Interviewer: The target is the Spy/CpxP family protein refolding chaperone from a Xanthomonadales bacterium: MKIFKTIVLLTCFIALTTTTAFANKTMIGNAMGIMQQIADLADEFNLTDQQRSDIRGVVFSYAPVLAYKANEMLNNRQLLIENNLGEDQVDETFLQEIADRQGELLSQIIVAKEHMKKEIRNVLTSDQKDFVDELFMVLIQFRLAQGS

The starting antibody Fv, numbered sequentially along each chain, is: VH: EVKLHQSGAELVNPGASVKISCKAPGYNIRIYKMEWVKQRPGHGLEWIGEINAYNGVINYNEKFKDKATFTADTSSNTAYMQLSSLTSDDSAVYYCAKLSPDYWGQGTTVTVSS VL: DIELTQSPSSMYASLGERVTITCKASQDILFELNWFQQKPGKSPKTLIYHASTLLDGVPSRFSGSGSGQDYSLIISSLEFEDMGIYYCLQNLEYPFTFGGGTKLELK

A model of the two together, with the target as the first chain:
């Protein structure tokens, strides 16, 4: 059962770390659940109380920046909808400007998430890092087997 | 290239008000927040605040909240900053800017006569 | 308020020299740092945003690096047109704040 629990938790962690997770309020609730599941995995991997505190600190330091950028993306989506109300033709200039801004925000979210993951990894011992790397390789193989 | 065009230099009396315009012909001010910055020799650069023209949210630097007032006209794609109760300490170059990626206006010199 | 400390406050450098300007924040600013240049009598011109992203049209000899509290602007091979004052700006937390500037002069 630990192997199945680990696979389920890794699958949820991938969903959390995808760039679309912050653009969806339903996924914010799922992100909280995934954070709890990661905490449960920490019990099985013998994380110290200090490591757990450090990891929570890293996640909470990034949360405001990620939430800000995701909210800006939501505002821009709403602005695009409002600009198109009652219109039969696309405003190509406005569309391109919003698309460019959404691309910038998404790029910054991706970079911030990767930095957060590296800071979390740096809390770990060498043995813990090796174990996490093996779990990520299992996760990659699971995703490839699903035909994504 | 996105550019910001500010209104011209102002020479004003103490206690008066001045309103600086910032026109953004290269982008929609509802998408990007407009920032305002003060520059004086010996005092460096100071962020005054920003306006989100889409939702009307304004963030003032506490130091300037009783000095500056931001408005925007989305139909003309123009942001404004009004400075009130002017003193000699308000003599400076004022910039509008769009951050990330950013472009700066050419600056507006405000001179408060002694 | 987040304080940004630039070093050095001024420097002389020779053409072709590698120049490094540092910006230290009083707290972690999570890569939310811009670099800009100001020449005498001109408005600022942004070079780098989000710590390391070069603006379009900025020469590739400019680069940005750093993390946490410590950030650097690097000019790999100084050119005459690079003279001016360089500033950092953090845009993580209100109020946004600037470094004190670094004046770069030809030796």
């Amino acid at each position: 059962m630990k192997i199945f629990k680990t696979i389920v938790l890794l699958t949820c962690f991938i969903a959390l770390t995808t760039t679309t997770a912050f653009a969806n309020k339903t996924m914010i609730g799922n992100a909280m659940g995934i954070m709890q599941q990661i905490a449960d995995l920490a019990d099985e991997f013998n994380l110290t109380d200090q490591q757990r505190s450090d990891i929570r600190g890293v996640v909470f330091s990034y949360a405001p920046v990620l939430a800000y950028k995701a909210n800006e993306m939501l505002n821009n989506r709403q602005l695009l909808i409002e600009n198109n109300l009652g219109e039969d033709q696309v405003d190509e200039t406005f569309l391109q400007e919003i698309a460019d801004r959404q691309g910038e925000l998404l790029s910054q979210i991706i970079v911030a998430k990767e930095h957060m993951k590296k800071e979390i990894r740096n809390v770990l011992t060498s043995d813990q890092k090796d174990f996490v790397d093996e779990l990520f390789m299992v996760l990659i193989q699971f995703r490839l087997a699903q035909g994504s | 290239e996105v550019k910001l065009h500010q209104s011209g230099a102002e020479l004003v009396n103490p206690g008066a008000s001045v309103k600086i315009s910032c026109k953004a012909p290269g982008y929609n001010i509802r998408i990007y927040k407009m920032e305002w910055v003060k520059q004086r020799p010996g005092h460096g650069l100071e962020w005054i605040g920003e306006i989100n023209a889409y939702n009307g949210v304004i963030n003032y630097n506490e130091k300037f909240k009783d000095k500056a007032t931001f408005t925007a006209d989305t139909s003309s794609n123009t942001a404004y900053m009004q400075l009130s109760s002017l003193t000699s300490d308000d003599s400076a170059v004022y910039y509008c800017a769009k951050l990330s990626p950013d472009y700066w206006g050419q600056g507006t010199t405000v001179t408060v006569s002694s | 308020d987040i304080e940004l400390t630039q070093s050095p406050s001024s420097m002389y450098a020779s053409l072709g020299e590698r120049v490094t300007i540092t910006c230290k924040a009083s707290q972690d600013i999570l890569f939310e740092l811009n670099w800009f240049q100001q020449k005498p009598g001109k408005s600022p011109k942004t070079l780098i945003y989000h710590a390391s992203t070069l603006l379009d049209g900025v020469p590739s000899r400019f680069s940005g690096s750093g993390s946490g509290q410590d950030y650097s602007l690097i000019i790999s091979s100084l050119e005459f047109e690079d003279m001016g004052i360089y500033y950092c700006l953090q845009n993580l937390e209100y109020p946004f704040t600037f470094g004190g500037g670094t004046k770069l002069e030809l030796k």

Designer: Every structure and binding outcome here is predicted from a modeled interface, not measured.

Interviewer: The first trial changes heavy-chain K to Y at position 33 and P to L at position 101. What happens?

Designer: The starting design has no reliable pose, so neither residue has known partners. Predicted affinity falls. The pose stays uncertain, leaving no contacts to explain why, and both mutations are dropped.

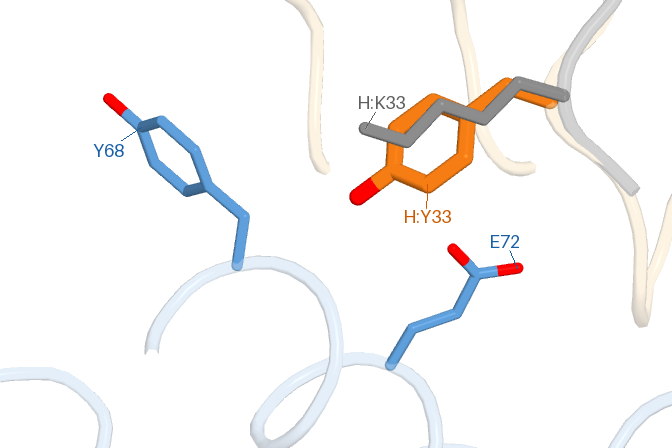
Heavy-chain K to Y at position 33 near target Y68 and E72, with the old side chain gray, the new one orange and target residues blue. Each close-up shows one of several predicted models, with close polar atoms joined by dashes; the discussion ignores those that don't recur across predictions.

Interviewer: What about heavy-chain N to T at position 52 and S to R at position 100?

Designer: Again the old contacts are unknown. Predicted affinity is lower, and the model still cannot place the antibody, so the starting design stays.

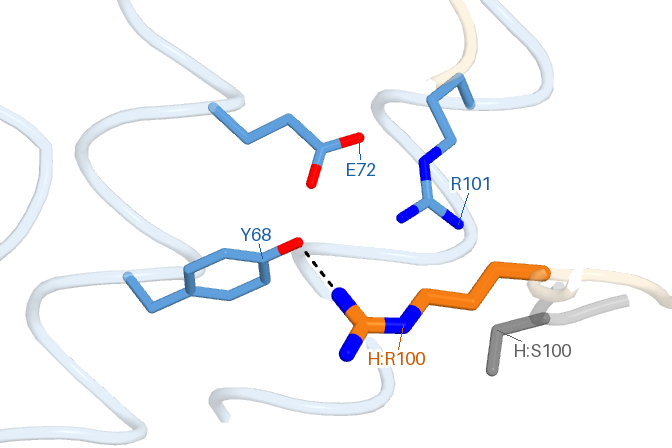
Heavy-chain S to R at position 100, with target Y68, E72 and R101.

Interviewer: Next come heavy-chain G to R at position 26 and light-chain H to E at position 50.

Designer: Neither old residue has a defined contact, and predicted affinity is essentially unchanged. Heavy-chain R26 grazes target E97, while light-chain E50 forms a salt bridge with target K69 and rests against Q108. These contacts bring no clear gain, so neither mutation is kept.

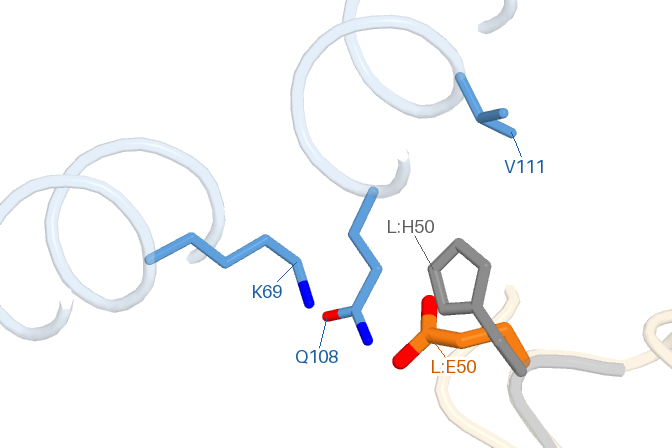
Light-chain H to E at position 50, with target K69, Q108 and V111.

Interviewer: And light-chain D to K at position 28 with L to I at position 30?

Designer: Both lie in CDR-L1, without established partners. Predicted affinity rises, making this the best design so far. K28 forms a salt bridge with target E119 and a hydrogen bond to S61, while I30 lies against target Y62 and V65. A positive charge probably suits E119 better than aspartate does, though either mutation could be responsible.

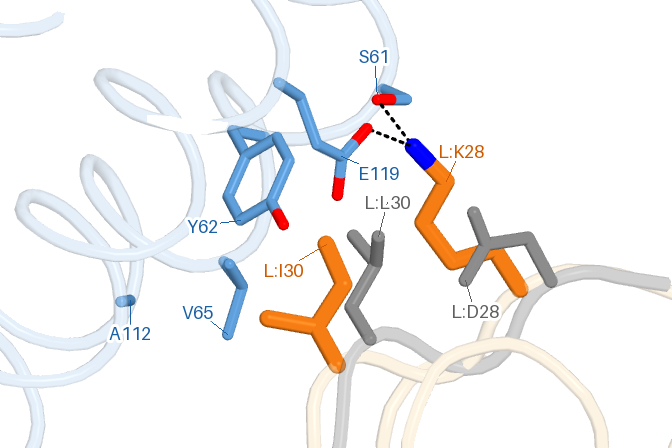
Light-chain D to K at position 28 and L to I at position 30, with target S61, Y62, V65, A112 and E119.

Interviewer: From there, what of light-chain K to Y at position 28 and E to Q at position 32?

Designer: K28 holds target S61 and E119, and E32 touches target V65 and pairs with K69. Predicted affinity falls sharply, and the pose becomes unreliable. Both replacements are neutral, so losing the salt bridges is a likely cause. K28 and E32 stay.

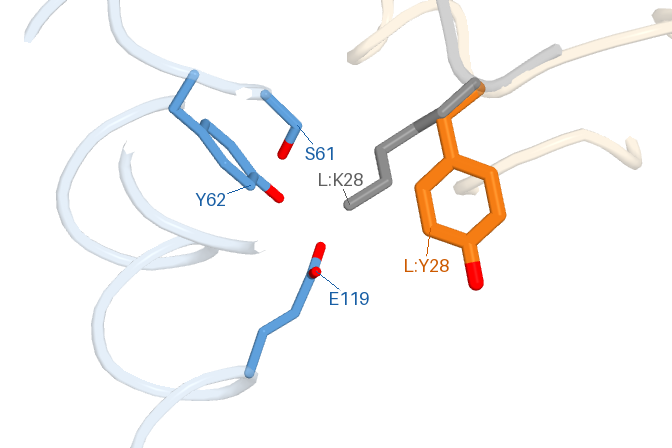
Light-chain K to Y at position 28, with target S61, Y62 and E119.

Interviewer: How about heavy-chain Y to F at position 32 and S to T at position 100?

Designer: Y32 leans on target R101, and S100 has a backbone hydrogen bond to it. The pair is predicted to impair binding and is discarded. F32 makes no lasting contact, T100 touches R101 without that bond, and light-chain F31 loses target V111. Even these conservative swaps seem to loosen the hold on R101.

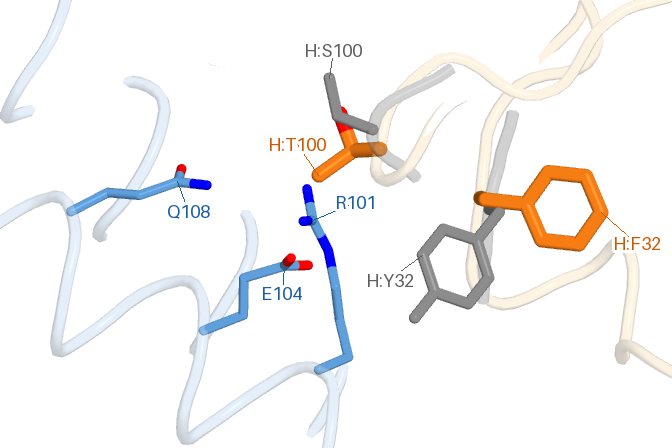
Heavy-chain Y to F at position 32 and S to T at position 100, with target R101, E104 and Q108.

Interviewer: Take heavy-chain Y to R at position 54 and L to E at position 99.

Designer: Y54, in CDR-H2, touches target N75, L79 and E82, hydrogen bonding to the last. L99, in CDR-H3, has no consistent partner. Predicted affinity is higher, and this becomes the best design so far. R54 bridges to target E72 while keeping N75 and L79, and E99 bridges to target R101. Heavy-chain Y32 gains a hydrogen bond to target E104 and light-chain H50 reaches V111, although heavy-chain S100 loses its bond to R101. Matching opposite charges plausibly helps, but the two mutations' shares cannot be separated.

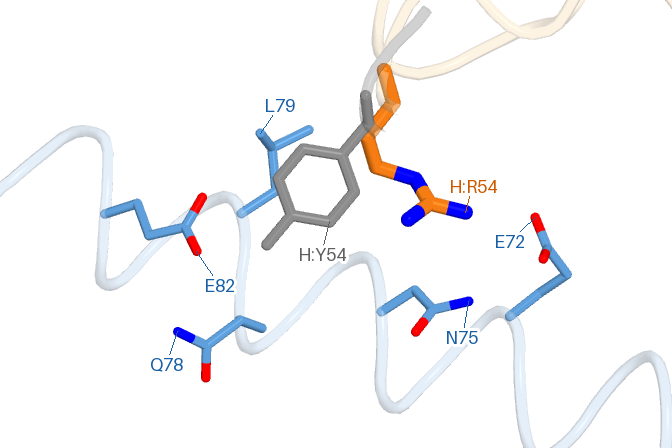
Heavy-chain Y to R at position 54, with target E72, N75, Q78, L79 and E82.

Interviewer: What follows from heavy-chain I to R at position 31 and Y to A at position 32?

Designer: These CDR-H1 residues share target R101. I31 also covers F94, E97 and I98, and Y32 bonds to E104. Predicted affinity is much lower, so both are retained. R31 keeps F94 and finds target N83 and D91, but leaves E97, I98 and R101, while A32 has no stable contact. New salt bridges, including some from heavy-chain R30 and K33, apparently cannot replace the close fit.

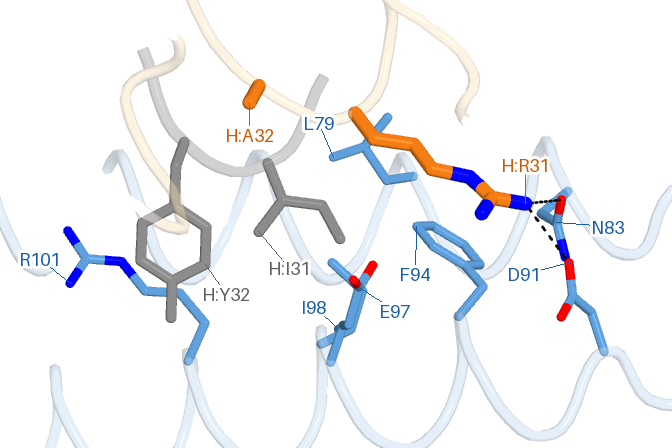
Heavy-chain I to R at position 31 and Y to A at position 32, with target L79, N83, D91, F94, E97, I98 and R101.

Interviewer: And light-chain I to F at position 30 with F to H at position 31?

Designer: I30 touches target Y62 and V65, and F31 touches V111 and H115. Predicted affinity holds about level, so the pair is not adopted. F30 trades V65 for S61, and H31 keeps its partners while adding a hydrogen bond to H115. Heavy-chain R54 loses target L79 and light-chain L92 loses V65, so gains and losses may cancel.

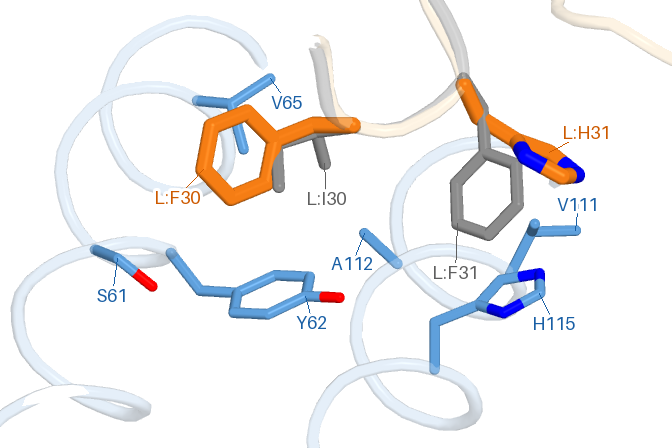
Light-chain I to F at position 30 and F to H at position 31, with target S61, Y62, V65, V111, A112 and H115.

Interviewer: Suppose heavy-chain R goes to W at position 30, and light-chain E to W at position 32.

Designer: R30 rests on target L79, and E32 contacts V65 and K69. This is predicted to impair binding severely and is set aside. No dependable pose remains. Tryptophan cannot form the salt bridge to K69, and its bulk may fit poorly at either site.

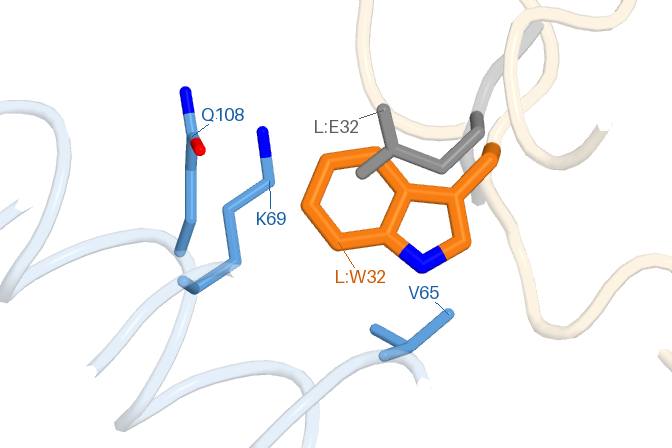
Light-chain E to W at position 32, with target V65, K69 and Q108.

Interviewer: What about heavy-chain Y to R at position 27 and Y to T at position 32?

Designer: Y27 only brushes target E97, while Y32 engages R101 and E104. Predicted affinity falls, and both tyrosines stay. R27 settles against E97 without a salt bridge, and T32 keeps R101 but loses the bond to E104, probably because it is too short.

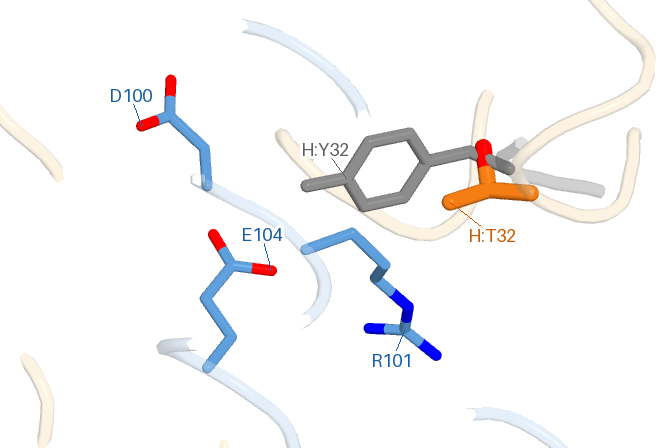
Heavy-chain Y to T at position 32, with target D100, R101 and E104.

Interviewer: Now light-chain I to Y at position 30 and F to L at position 31.

Designer: I30 still sits on target Y62 and V65, and F31 on V111 and H115. The pair is predicted to improve binding and enters the best design so far. Y30 touches S61 and Y62, and L31 adds A112 to V111 and H115. Light-chain K28 gives up target S61 and Y62 but keeps E119. Since F30 reaches the same residues as Y30, leucine's fit beside the small A112 may be the difference, though no trial isolates it.

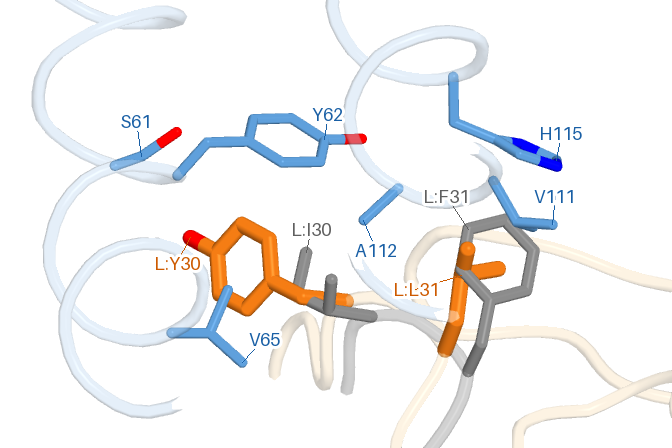
Light-chain I to Y at position 30 and F to L at position 31, with target S61, Y62, V65, V111, A112 and H115.

Interviewer: How do heavy-chain I to L at position 31 and light-chain L to Q at position 31 fare?

Designer: The isoleucine covers target F94, E97, I98 and R101, and the leucine covers V111, A112 and H115. Predicted affinity is lower, so neither mutation carries forward. Heavy-chain L31 keeps the first three and meets R101 through a backbone hydrogen bond, but light-chain Q31 retains only H115. Polar glutamine likely suits that nonpolar patch poorly. Heavy-chain D102 also comes near target E104, which may repel it.

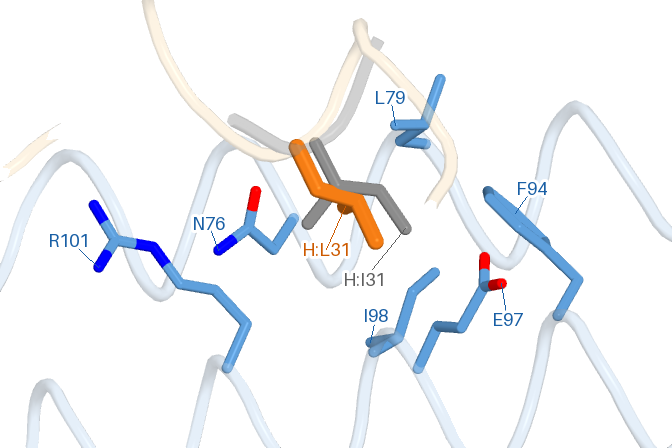
Heavy-chain I to L at position 31, with target N76, L79, F94, E97, I98 and R101.

Interviewer: And heavy-chain R to L at position 54 with light-chain E to D at position 32?

Designer: R54 pairs with target E72 and touches N75, while E32 holds V65 and K69. Predicted affinity falls, and both mutations are dropped. L54 touches only L79, and the shorter D32 keeps the K69 salt bridge but loses V65. Heavy-chain K33 takes over E72, yet heavy-chain E99 now lies close to that same negative charge, which may add to the cost.

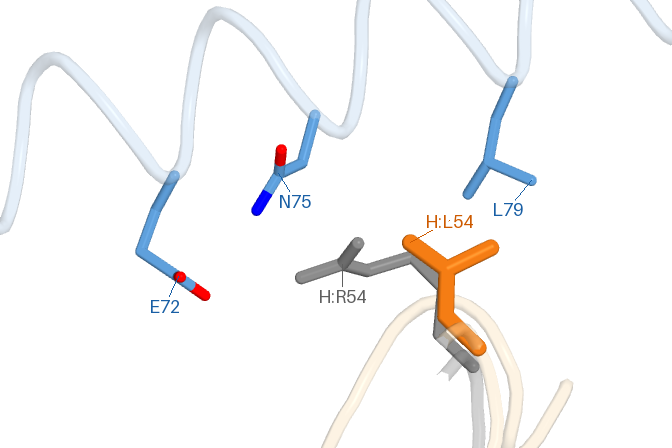
Heavy-chain R to L at position 54, with target E72, N75 and L79.

Interviewer: Which design is best overall?

Designer: The one with light-chain K28, Y30 and L31 and heavy-chain R54 and E99. Its predicted affinity is far higher than the start's, and its modeled interface is confident: VH: EVKLHQSGAELVNPGASVKISCKAPGYNIRIYKMEWVKQRPGHGLEWIGEINARNGVINYNEKFKDKATFTADTSSNTAYMQLSSLTSDDSAVYYCAKESPDYWGQGTTVTVSS VL: DIELTQSPSSMYASLGERVTITCKASQKIYLELNWFQQKPGKSPKTLIYHASTLLDGVPSRFSGSGSGQDYSLIISSLEFEDMGIYYCLQNLEYPFTFGGGTKLELK

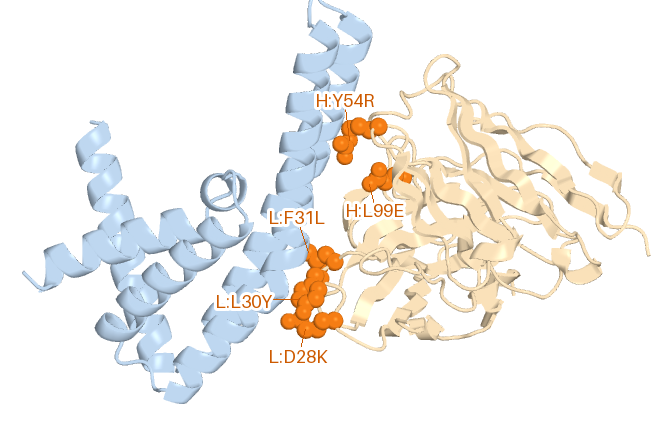
The whole final complex, with the target pale blue, the binder pale orange and side chains that differ from the start as orange spheres.

Interviewer: So what does this target want from a binder?

Designer: The predictions favor opposite charges along its helices: light-chain K28 for target E119, light-chain E32 for K69, heavy-chain R54 for E72 and heavy-chain E99 for R101. They also favor close-fitting nonpolar or aromatic side chains: heavy-chain I31 on target F94 and I98, light-chain Y30 on Y62, and light-chain L31 on V111 and A112. Heavy-chain position 32 seems to need tyrosine, whose ring meets target R101 and whose hydroxyl can reach E104.

Because mutations come in pairs, these individual preferences are inferences. They argue against neutralizing those charges, shortening light-chain E32 or heavy-chain Y32, crowding acidic groups together, and trading a snug nonpolar fit for extra salt bridges.